# Editing a nanobody against a bacterial SnoaL-like domain-containing protein

The target was a bacterial SnoaL-like domain-containing protein: MSNEEVIRDFIAAWSRLNVDELVSFFAEDGIYHNMPTGPVQGHAALRKFIGGFINGWSETTWDVLTLMSAGDKVVAERLDRTVAHGKQIDLPCCGVFELKDGKIAVWRDYFDLATYMKPLGG

The starting nanobody, numbered sequentially along its chain, was: DVQLVESGGGLVQPGGSLRLSCAASGRTLGDFINGWFRQAPGKEREFIGAITPKGGRPYYALSEKGRFTISRDNSKNTLYLQMNSLRPEDTAVYYCAAFNLGPVSPSDDFGYWGQGTLVTVSS

Predicted structure:
């Protein structure tokens, strides 16, 4: 399975809102780094962090707009359309994934925090 | 539980400055995303900006144009909004908020909100 296929499967998996499935895409010491906030490393920490997010999500669909790869890296531009805590949040994101042995070693996710926060007010 | 109390609102002349405070109790503000919002009469609540957990990096709404600054003093568990070059259209009730990033039970609020503090910009 190519690194591109792994990342497409990972992105699709988010719509299933299953914490164990999502964590299984990461290497044991994998890092999930939302760039506006801090990084989270390791399966135990990832499970807590991801579980906290999706616990308030009723549905989510991540549309891939652009996907490219080179070597161990995949770049995926997305529009994440989520209903979180009863609010519709449409978030343009761009993720840089570094893979090792078919697992995510590092995921840096770039987005505008203000865009995420705006719907939460109203 | 987090309790948030805004203060520092009042009457200020156009072109003036004002610093709002949001004192938190119950939990540490630095463990949350903290935000400032405002609501002018007859308008929807408007996002001003936010500051991230821990060391804190501020993010502002696109229309901000650099007049407002968000900061947090972790030793006082207090969030600040410095407002400069105030205009009559800045007249609003200003709210602070804290958003929990961790697990949330169905009975807990996702966000904690202050009661608001009124800012009036008028000659």
């Amino acid at each position: 399975m190519s690194n591109e296929e792994v990342i497409r499967d990972f992105i699709a998996a988010w719509s299933r809102l299953n914490v164990d499935e999502l964590v299984s895409f990461f290497a044991e010491d994998g890092i999930y780094h939302n760039m506006p906030t801090g990084p989270v490393q390791g399966h135990a920490a990832l499970r807590k962090f991801i579980g906290g997010f999706i616990n308030g999500w009723s549905e989510t669909t991540w549309d891939v707009l652009t996907l490219m790869s080179a070597g161990d890296k995949v770049v995926a531009e997305r529009l994440d359309r989520t209903v979180a805590h009863g609010k519709q949040i449409d978030l343009p994101c761009c993720g840089v994934f570094e893979l090792k042995d078919g697992k995510i070693a590092v995921w840096r996710d770039y987005f505008d925090l203000a865009t995420y926060m705006k719907p939460l007010g109203g | 539980d987090v309790q948030l109390v805004e203060s520092g609102g009042g009457l200020v002349q156009p072109g003036g400055s004002l610093r709002l405070s949001c004192a938190a109790s119950g939990r540490t503000l630095g463990d949350f995303i903290n935000g400032w919002f405002r609501q002018a009469p007859g308008k929807e609540r408007e996002f001003i900006g936010a500051i991230t957990p821990k060391g804190g990096r501020p993010y502002y709404a696109l229309s901000e144009k650099g007049r407002f600054t968000i900061s947090r003093d972790n030793s006082k568990n207090t969030l600040y909004l410095q407002m400069n070059s105030l205009r009559p259209e800045d007249t609003a009730v200003y709210y602070c908020a804290a958003f929990n990033l961790g697990p949330v039970s169905p009975s807990d609020d996702f966000g904690y909100w202050g009661q608001g503090t009124l800012v009036t910009v008028s000659s």

None of these binders was made or assayed, so all structures and outcomes are computed predictions.

## R57K

R57K left the ranking about where it was. Neither arginine nor lysine at this CDR2 position kept a consistent contact with the target, and the starting design remained the current lead.

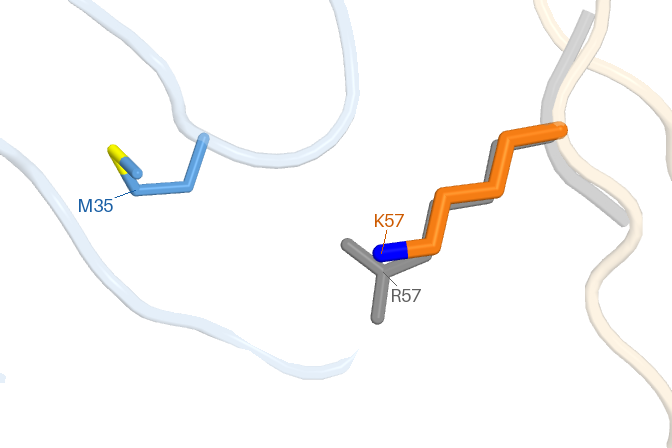
R57K is shown with the old side chain in gray, the new one in orange and target Met35 in blue. Here and below, any dashes link polar atoms that lie close in one sampled model; the text counts only contacts that most of the models share.

## I33T+Y59G+F99G+L101Q

I33T+Y59G+F99G+L101Q ranked far lower than the current lead. Between them, binder Ile33, Tyr59 and Phe99 had covered target Pro36, Leu113 and Met117, while binder Leu101 grazed target Phe53. The candidate could not be placed reliably, probably because all three CDRs lost hydrophobic surface at once.

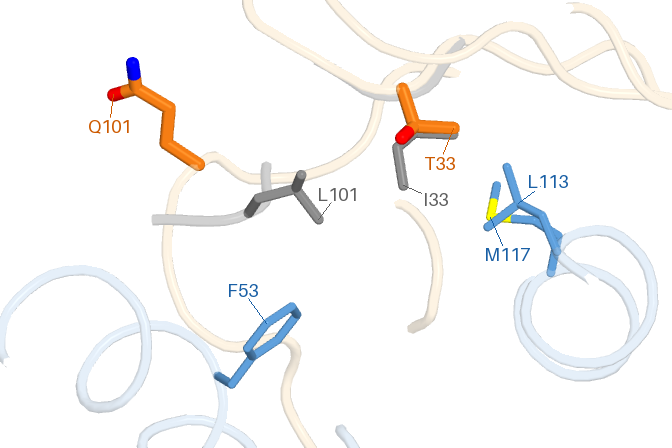
L101Q and I33T are overlaid on the earlier pose, with target Phe53, Leu113 and Met117.

## L101Y

With L101Y, the ranking hardly moved. The CDR3 leucine had only brushed target Phe53, whereas tyrosine lay against target Thr37, Phe49 and Phe53 and hydrogen-bonded to Asn34. The contacts did not explain why this brought no gain, and the edit was dropped.

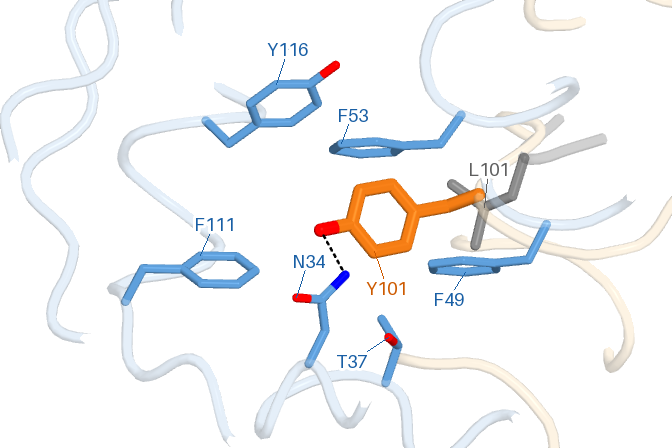
L101Y appears among target Asn34, Thr37, Phe49, Phe53, Phe111 and Tyr116.

## S105G

S105G came out roughly level with the current lead and was not kept. This CDR3 position had no lasting contact with the target as either serine or glycine.

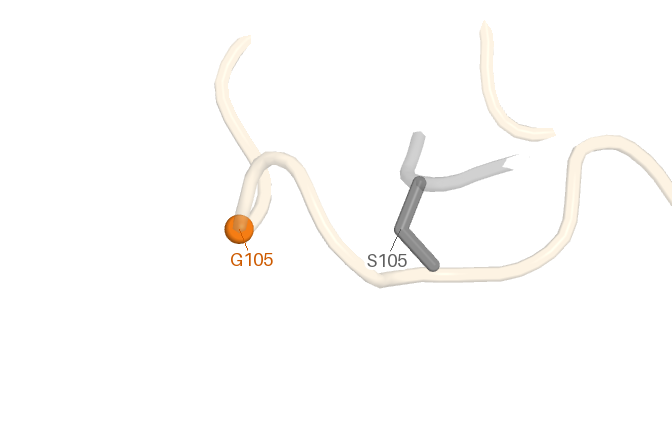
S105G is shown with the old binder overlaid on the new pose and no target residue near enough to draw.

## P53V+Y59L+V104I+F110R

The candidate P53V+Y59L+V104I+F110R ranked lower, and its position on the target was uncertain. Binder Pro53 and Val104 had made little or no contact, but Tyr59 had rested on target Pro36 and Leu113, and binder Phe110 on target His85 and Leu120. Losing an aromatic contact may have mattered, though no edit was isolated.

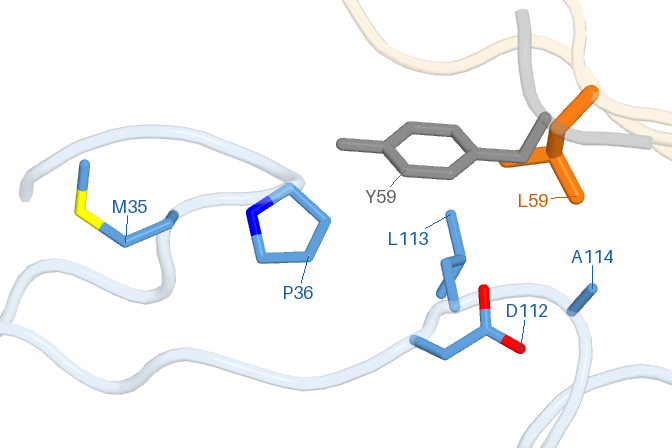
Y59L is drawn with target Met35, Pro36, Asp112, Leu113 and Ala114.

## F99H

F99H ranked lower than the current lead. Phe99 in CDR3 had leaned on target Met117, and the histidine version gave no dependable model of the complex. Histidine keeps a flat ring but is smaller and more polar, which likely suited the greasy methionine less well.

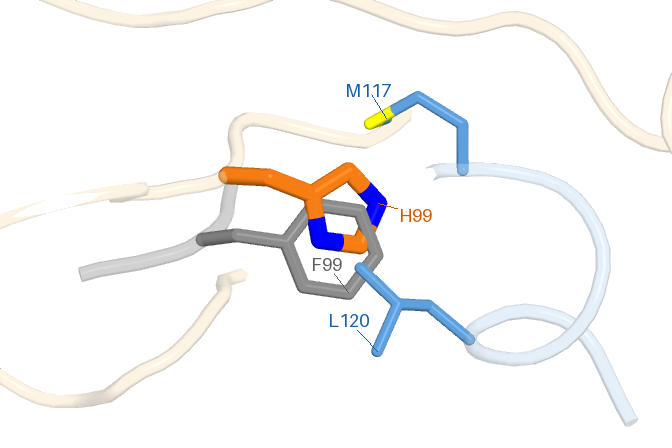
F99H appears beside target Met117 and Leu120.

## T52W

T52W moved the design lower in the ranking. Thr52 in CDR2 had sat against target Pro36. Tryptophan may have been too bulky beside that target loop, but there was no trustworthy placement to confirm a clash.

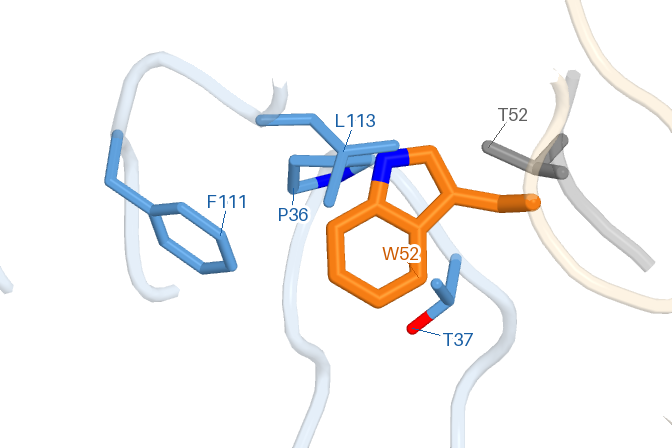
T52W is overlaid on the earlier pose, with target Pro36, Thr37, Phe111 and Leu113.

## F99R+G102K+F110L

F99R+G102K+F110L landed far lower, without a well-defined complex. Binder Phe99 had contacted target Met117, binder Gly102 had skimmed target Gly52, and binder Phe110 had met target His85 and Leu120. Bringing two long, positively charged side chains to this largely nonpolar surface was a plausible cause.

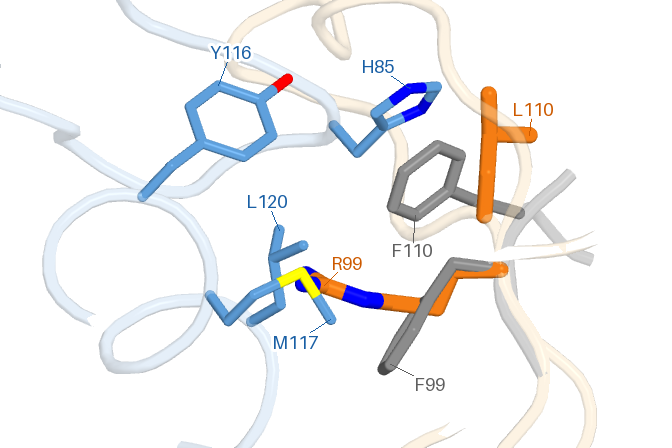
F99R and F110L are overlaid on the earlier pose, with target His85, Tyr116, Met117 and Leu120.

## F99N

On its own, F99N ranked far lower. The ring that had covered target Met117 became a small polar amide, and the binder could no longer be positioned with confidence. The drop was larger than with histidine, suggesting that position 99 needed hydrophobic bulk.

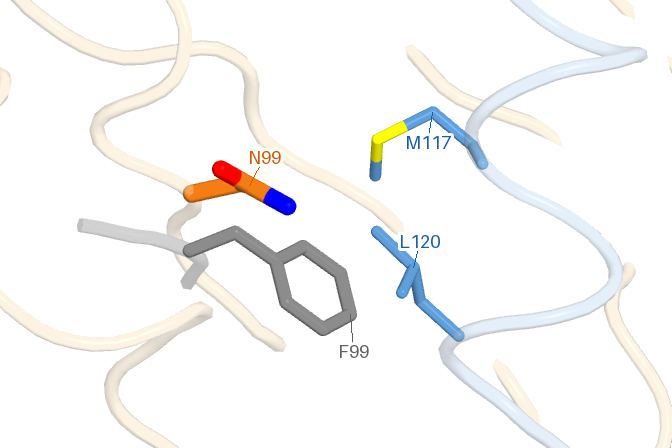
F99N is shown with target Met117 and Leu120.

## P103F

P103F ranked higher and became the current lead. The CDR3 proline had only grazed target Lys48, whereas phenylalanine settled against target Thr37 and Phe49. Binder Thr52 also gained contact with target Thr37, and binder Pro106 met target Gly51 and formed a backbone hydrogen bond to target Asn55. The ring probably supplied a hydrophobic anchor, and removing proline's backbone restraint may have helped the loop fit.

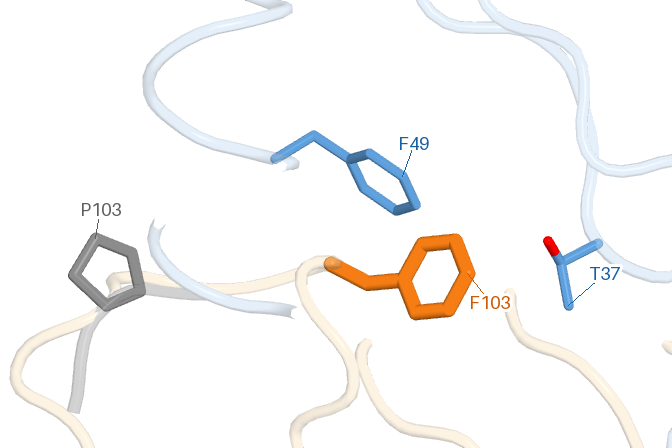
P103F is shown with target Thr37 and Phe49, with the old binder overlaid on the new pose.

## F99L+L101M+V104S

F99L+L101M+V104S ranked lower than the current lead, which now carried Phe103. The partners were unchanged: binder position 99 met target Met117, position 101 met target Phe53 and Tyr116, and position 104 brushed target Lys48. Binder Pro106 even gained contact with that lysine, so the contacts offered no clear reason for the drop.

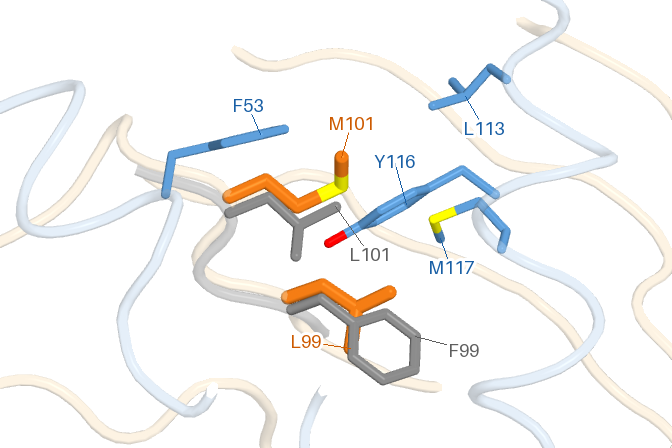
L101M and F99L appear with target Phe53, Leu113, Tyr116 and Met117.

## I33V+P106D+D108T

I33V+P106D+D108T ranked higher, and all three edits joined the current lead. The smaller Val33 in CDR1 still reached target Met117. In CDR3, Asp106 gave up proline's contacts with target Gly51, Gly52 and Asn55, but Thr108 took over the backbone hydrogen bond to that asparagine, which binder Asp108 had hardly reached.

Binder Pro53 replaced Thr52 against target Thr37, and binder Ser105 met target Lys48. The loops may have settled more favorably, though no single edit could be credited.

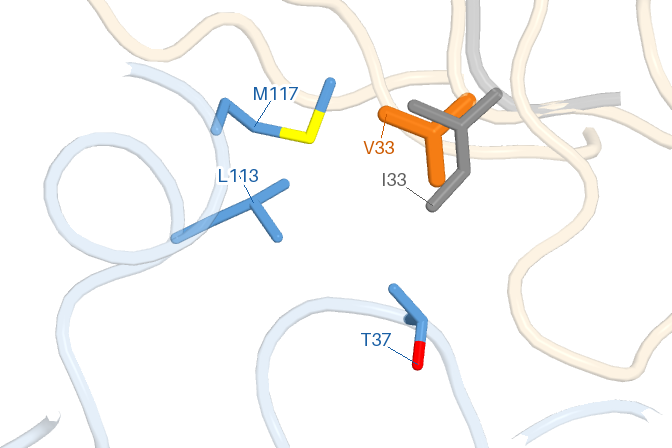
I33V is drawn with target Thr37, Leu113 and Met117.

## T52Q+L101W+T108L

The ranking fell far lower with T52Q+L101W+T108L. Binder Gln52 hydrogen-bonded to the backbone of target Pro36, and binder Leu108 retained the backbone bond to target Asn55. Binder Trp101 kept leucine's partners, target Phe53 and Tyr116, and added Thr37, Phe111 and Leu113. However, binder Ala50 lost target Met117. The larger side chains may have disturbed the fit, although the contacts alone did not explain so large a fall.

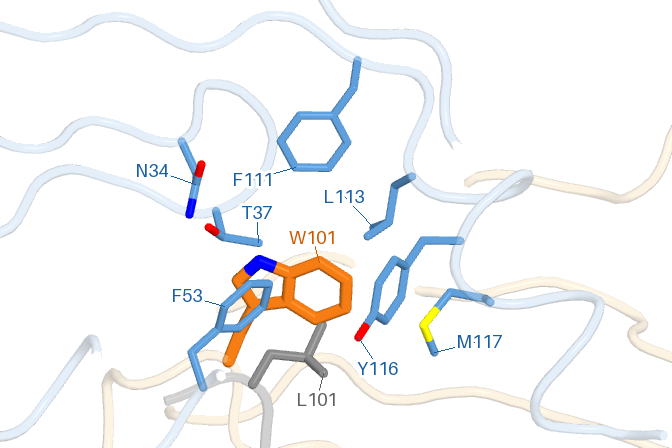
L101W appears among target Asn34, Thr37, Phe53, Phe111, Leu113, Tyr116 and Met117.

## A50V+G102Y+S105Y+F110L

A50V+G102Y+S105Y+F110L ranked far lower than the current lead. Binder Val50 added target Leu113, and binder Tyr102 reached target Phe49 and hydrogen-bonded to the backbone of target Thr37. Binder Leu110 kept phenylalanine's partners, while Tyr105 gave up target Lys48.

Elsewhere, binder Val33, Phe99 and Leu101 lost target Met117, Leu120 and Phe53, respectively. The added bulk seemed to buy local contacts at the expense of existing hydrophobic ones.

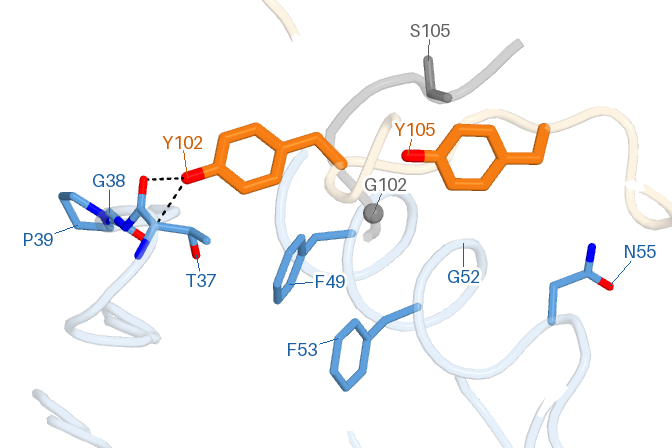
G102Y and S105Y are shown with target residues including Thr37, Phe49, Gly52 and Phe53.

## L101F+G102A+F103A+S105K

This candidate, L101F+G102A+F103A+S105K, ranked lower. Binder Phe101 added target Met117, but binder Ala103 kept only target Phe49, losing Thr37 and Val40. Binder Ala102 made only glancing contact, and Lys105 loosened the contact with target Lys48. Removing the ring at 103 was a likely cost, and repulsion between the lysines may have added to it.

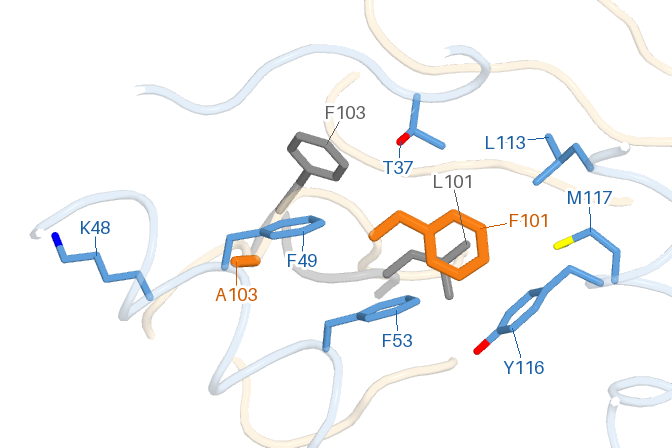
L101F and F103A appear with target residues including Thr37, Phe49, Phe53, Tyr116 and Met117.

## R57K+S105D+S107P+F110S

R57K+S105D+S107P+F110S ranked far higher and became the current lead. Binder Pro107 lay against target Gly51, whereas serine had made no stable contact. Binder Lys57 only skimmed target Met35 and Pro36, and binder Asp105 kept just a light touch on target Lys48. Binder Ser110 gave up close packing with target His85 and Leu120.

Meanwhile, binder Phe99, Asn100 and Phe103 gained target His85, Gly52 and Gly38, respectively, although binder Pro53 lost target Thr37. Glycines leave a helix face exposed, so a rigid proline there, with less bulk at 110, may have let CDR3 sit closer. Only R57K had been tried alone, with little effect on the starting design.

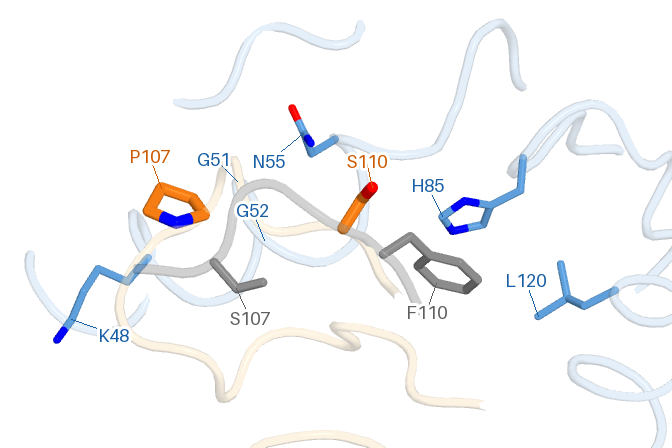
F110S and S107P are drawn with target Lys48, Gly51, Gly52, Asn55, His85 and Leu120.

## G102E+D105I+T108V+D109E

G102E+D105I+T108V+D109E ranked far lower and yielded no reliable placement. Binder Gly102 had lain lightly along target Lys48, Phe49, Gly52 and Phe53, where a glutamate may not have fitted. The other edits removed a negative charge near target Lys48 and altered residues beside target Asn55, so the cause stayed uncertain.

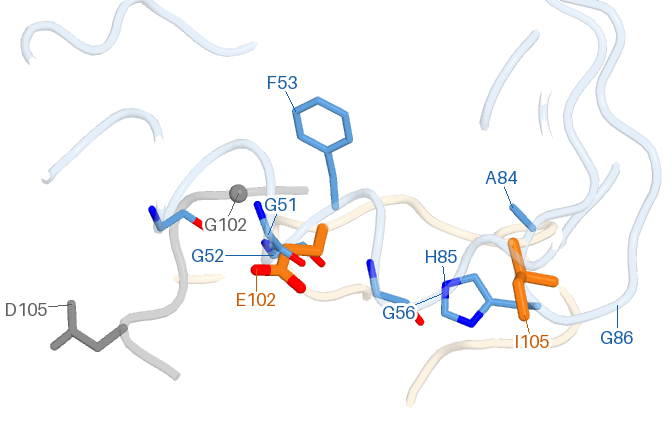
D105I and G102E are overlaid on the earlier pose, with target residues including Lys48, Gly52, Phe53 and Asn55.

## L101M+D105S+G111L

L101M+D105S+G111L came out lower than the current lead. Binder Met101 kept target Tyr116 and added Phe53 and Leu113. Binder Leu111 pressed against target His85, to which binder Ser110 now hydrogen-bonded. However, binder Phe99, Asn100 and Phe103 all lost their recently gained contacts, which may have outweighed the additions.

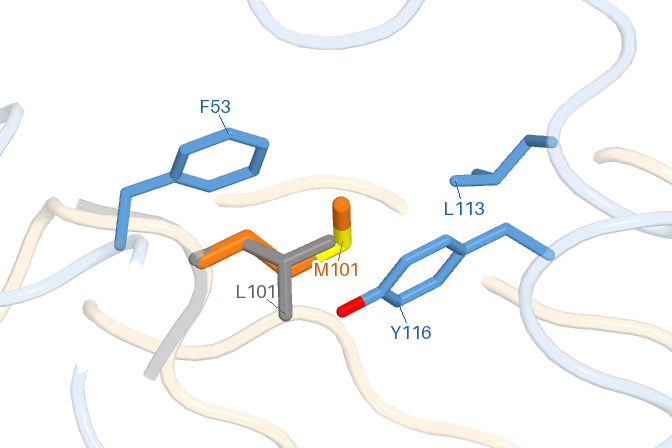
L101M is shown with target Phe53, Leu113 and Tyr116.

## The resulting design and what the predictions favored

The best design carried I33V+R57K+P103F+S105D+P106D+S107P+D108T+F110S. It ranked far higher than the start, and its interface was predicted with confidence.

Its sequence was: DVQLVESGGGLVQPGGSLRLSCAASGRTLGDFVNGWFRQAPGKEREFIGAITPKGGKPYYALSEKGRFTISRDNSKNTLYLQMNSLRPEDTAVYYCAAFNLGFVDDPTDSGYWGQGTLVTVSS

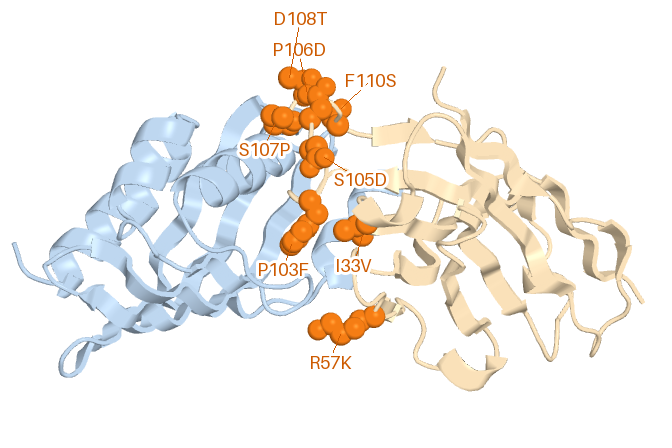
The whole final complex shows the target in pale blue, the binder in pale orange and the side chains changed from the start as orange spheres.

The predictions favored hydrophobic cover for the target's helical surface from Leu113 to Gly121. Binder Val33, Phe47, Ala50 and Phe99 surrounded target Met117, and framework Phe37, Arg45 and Trp113 met target Gly121. Binder Tyr59 bridged target Pro36 and Leu113, while binder Leu101 contacted target Tyr116. Phenylalanine looked especially important at binder position 99, since every candidate that replaced it ranked lower.

Further along CDR3, the predictions favored an aromatic ring at 103 against target Thr37, Gly38, Val40 and Phe49. P103F was the only edit to rank higher on its own. Binder Asn100 and Pro107 lay against target Gly52 and Gly51, and binder Thr108 made a backbone hydrogen bond to target Asn55. Proline at 107, threonine at 108 and a small serine at 110 were supported only as parts of combinations.

The changes to avoid were polar residues at binder position 99, tryptophan at 52 and, more tentatively, any side chain at 102, where replacements always ranked lower but never came alone. Extra bulk at 101 added contacts without a predicted benefit, so each new contact was best judged by what happened to the rest of the interface.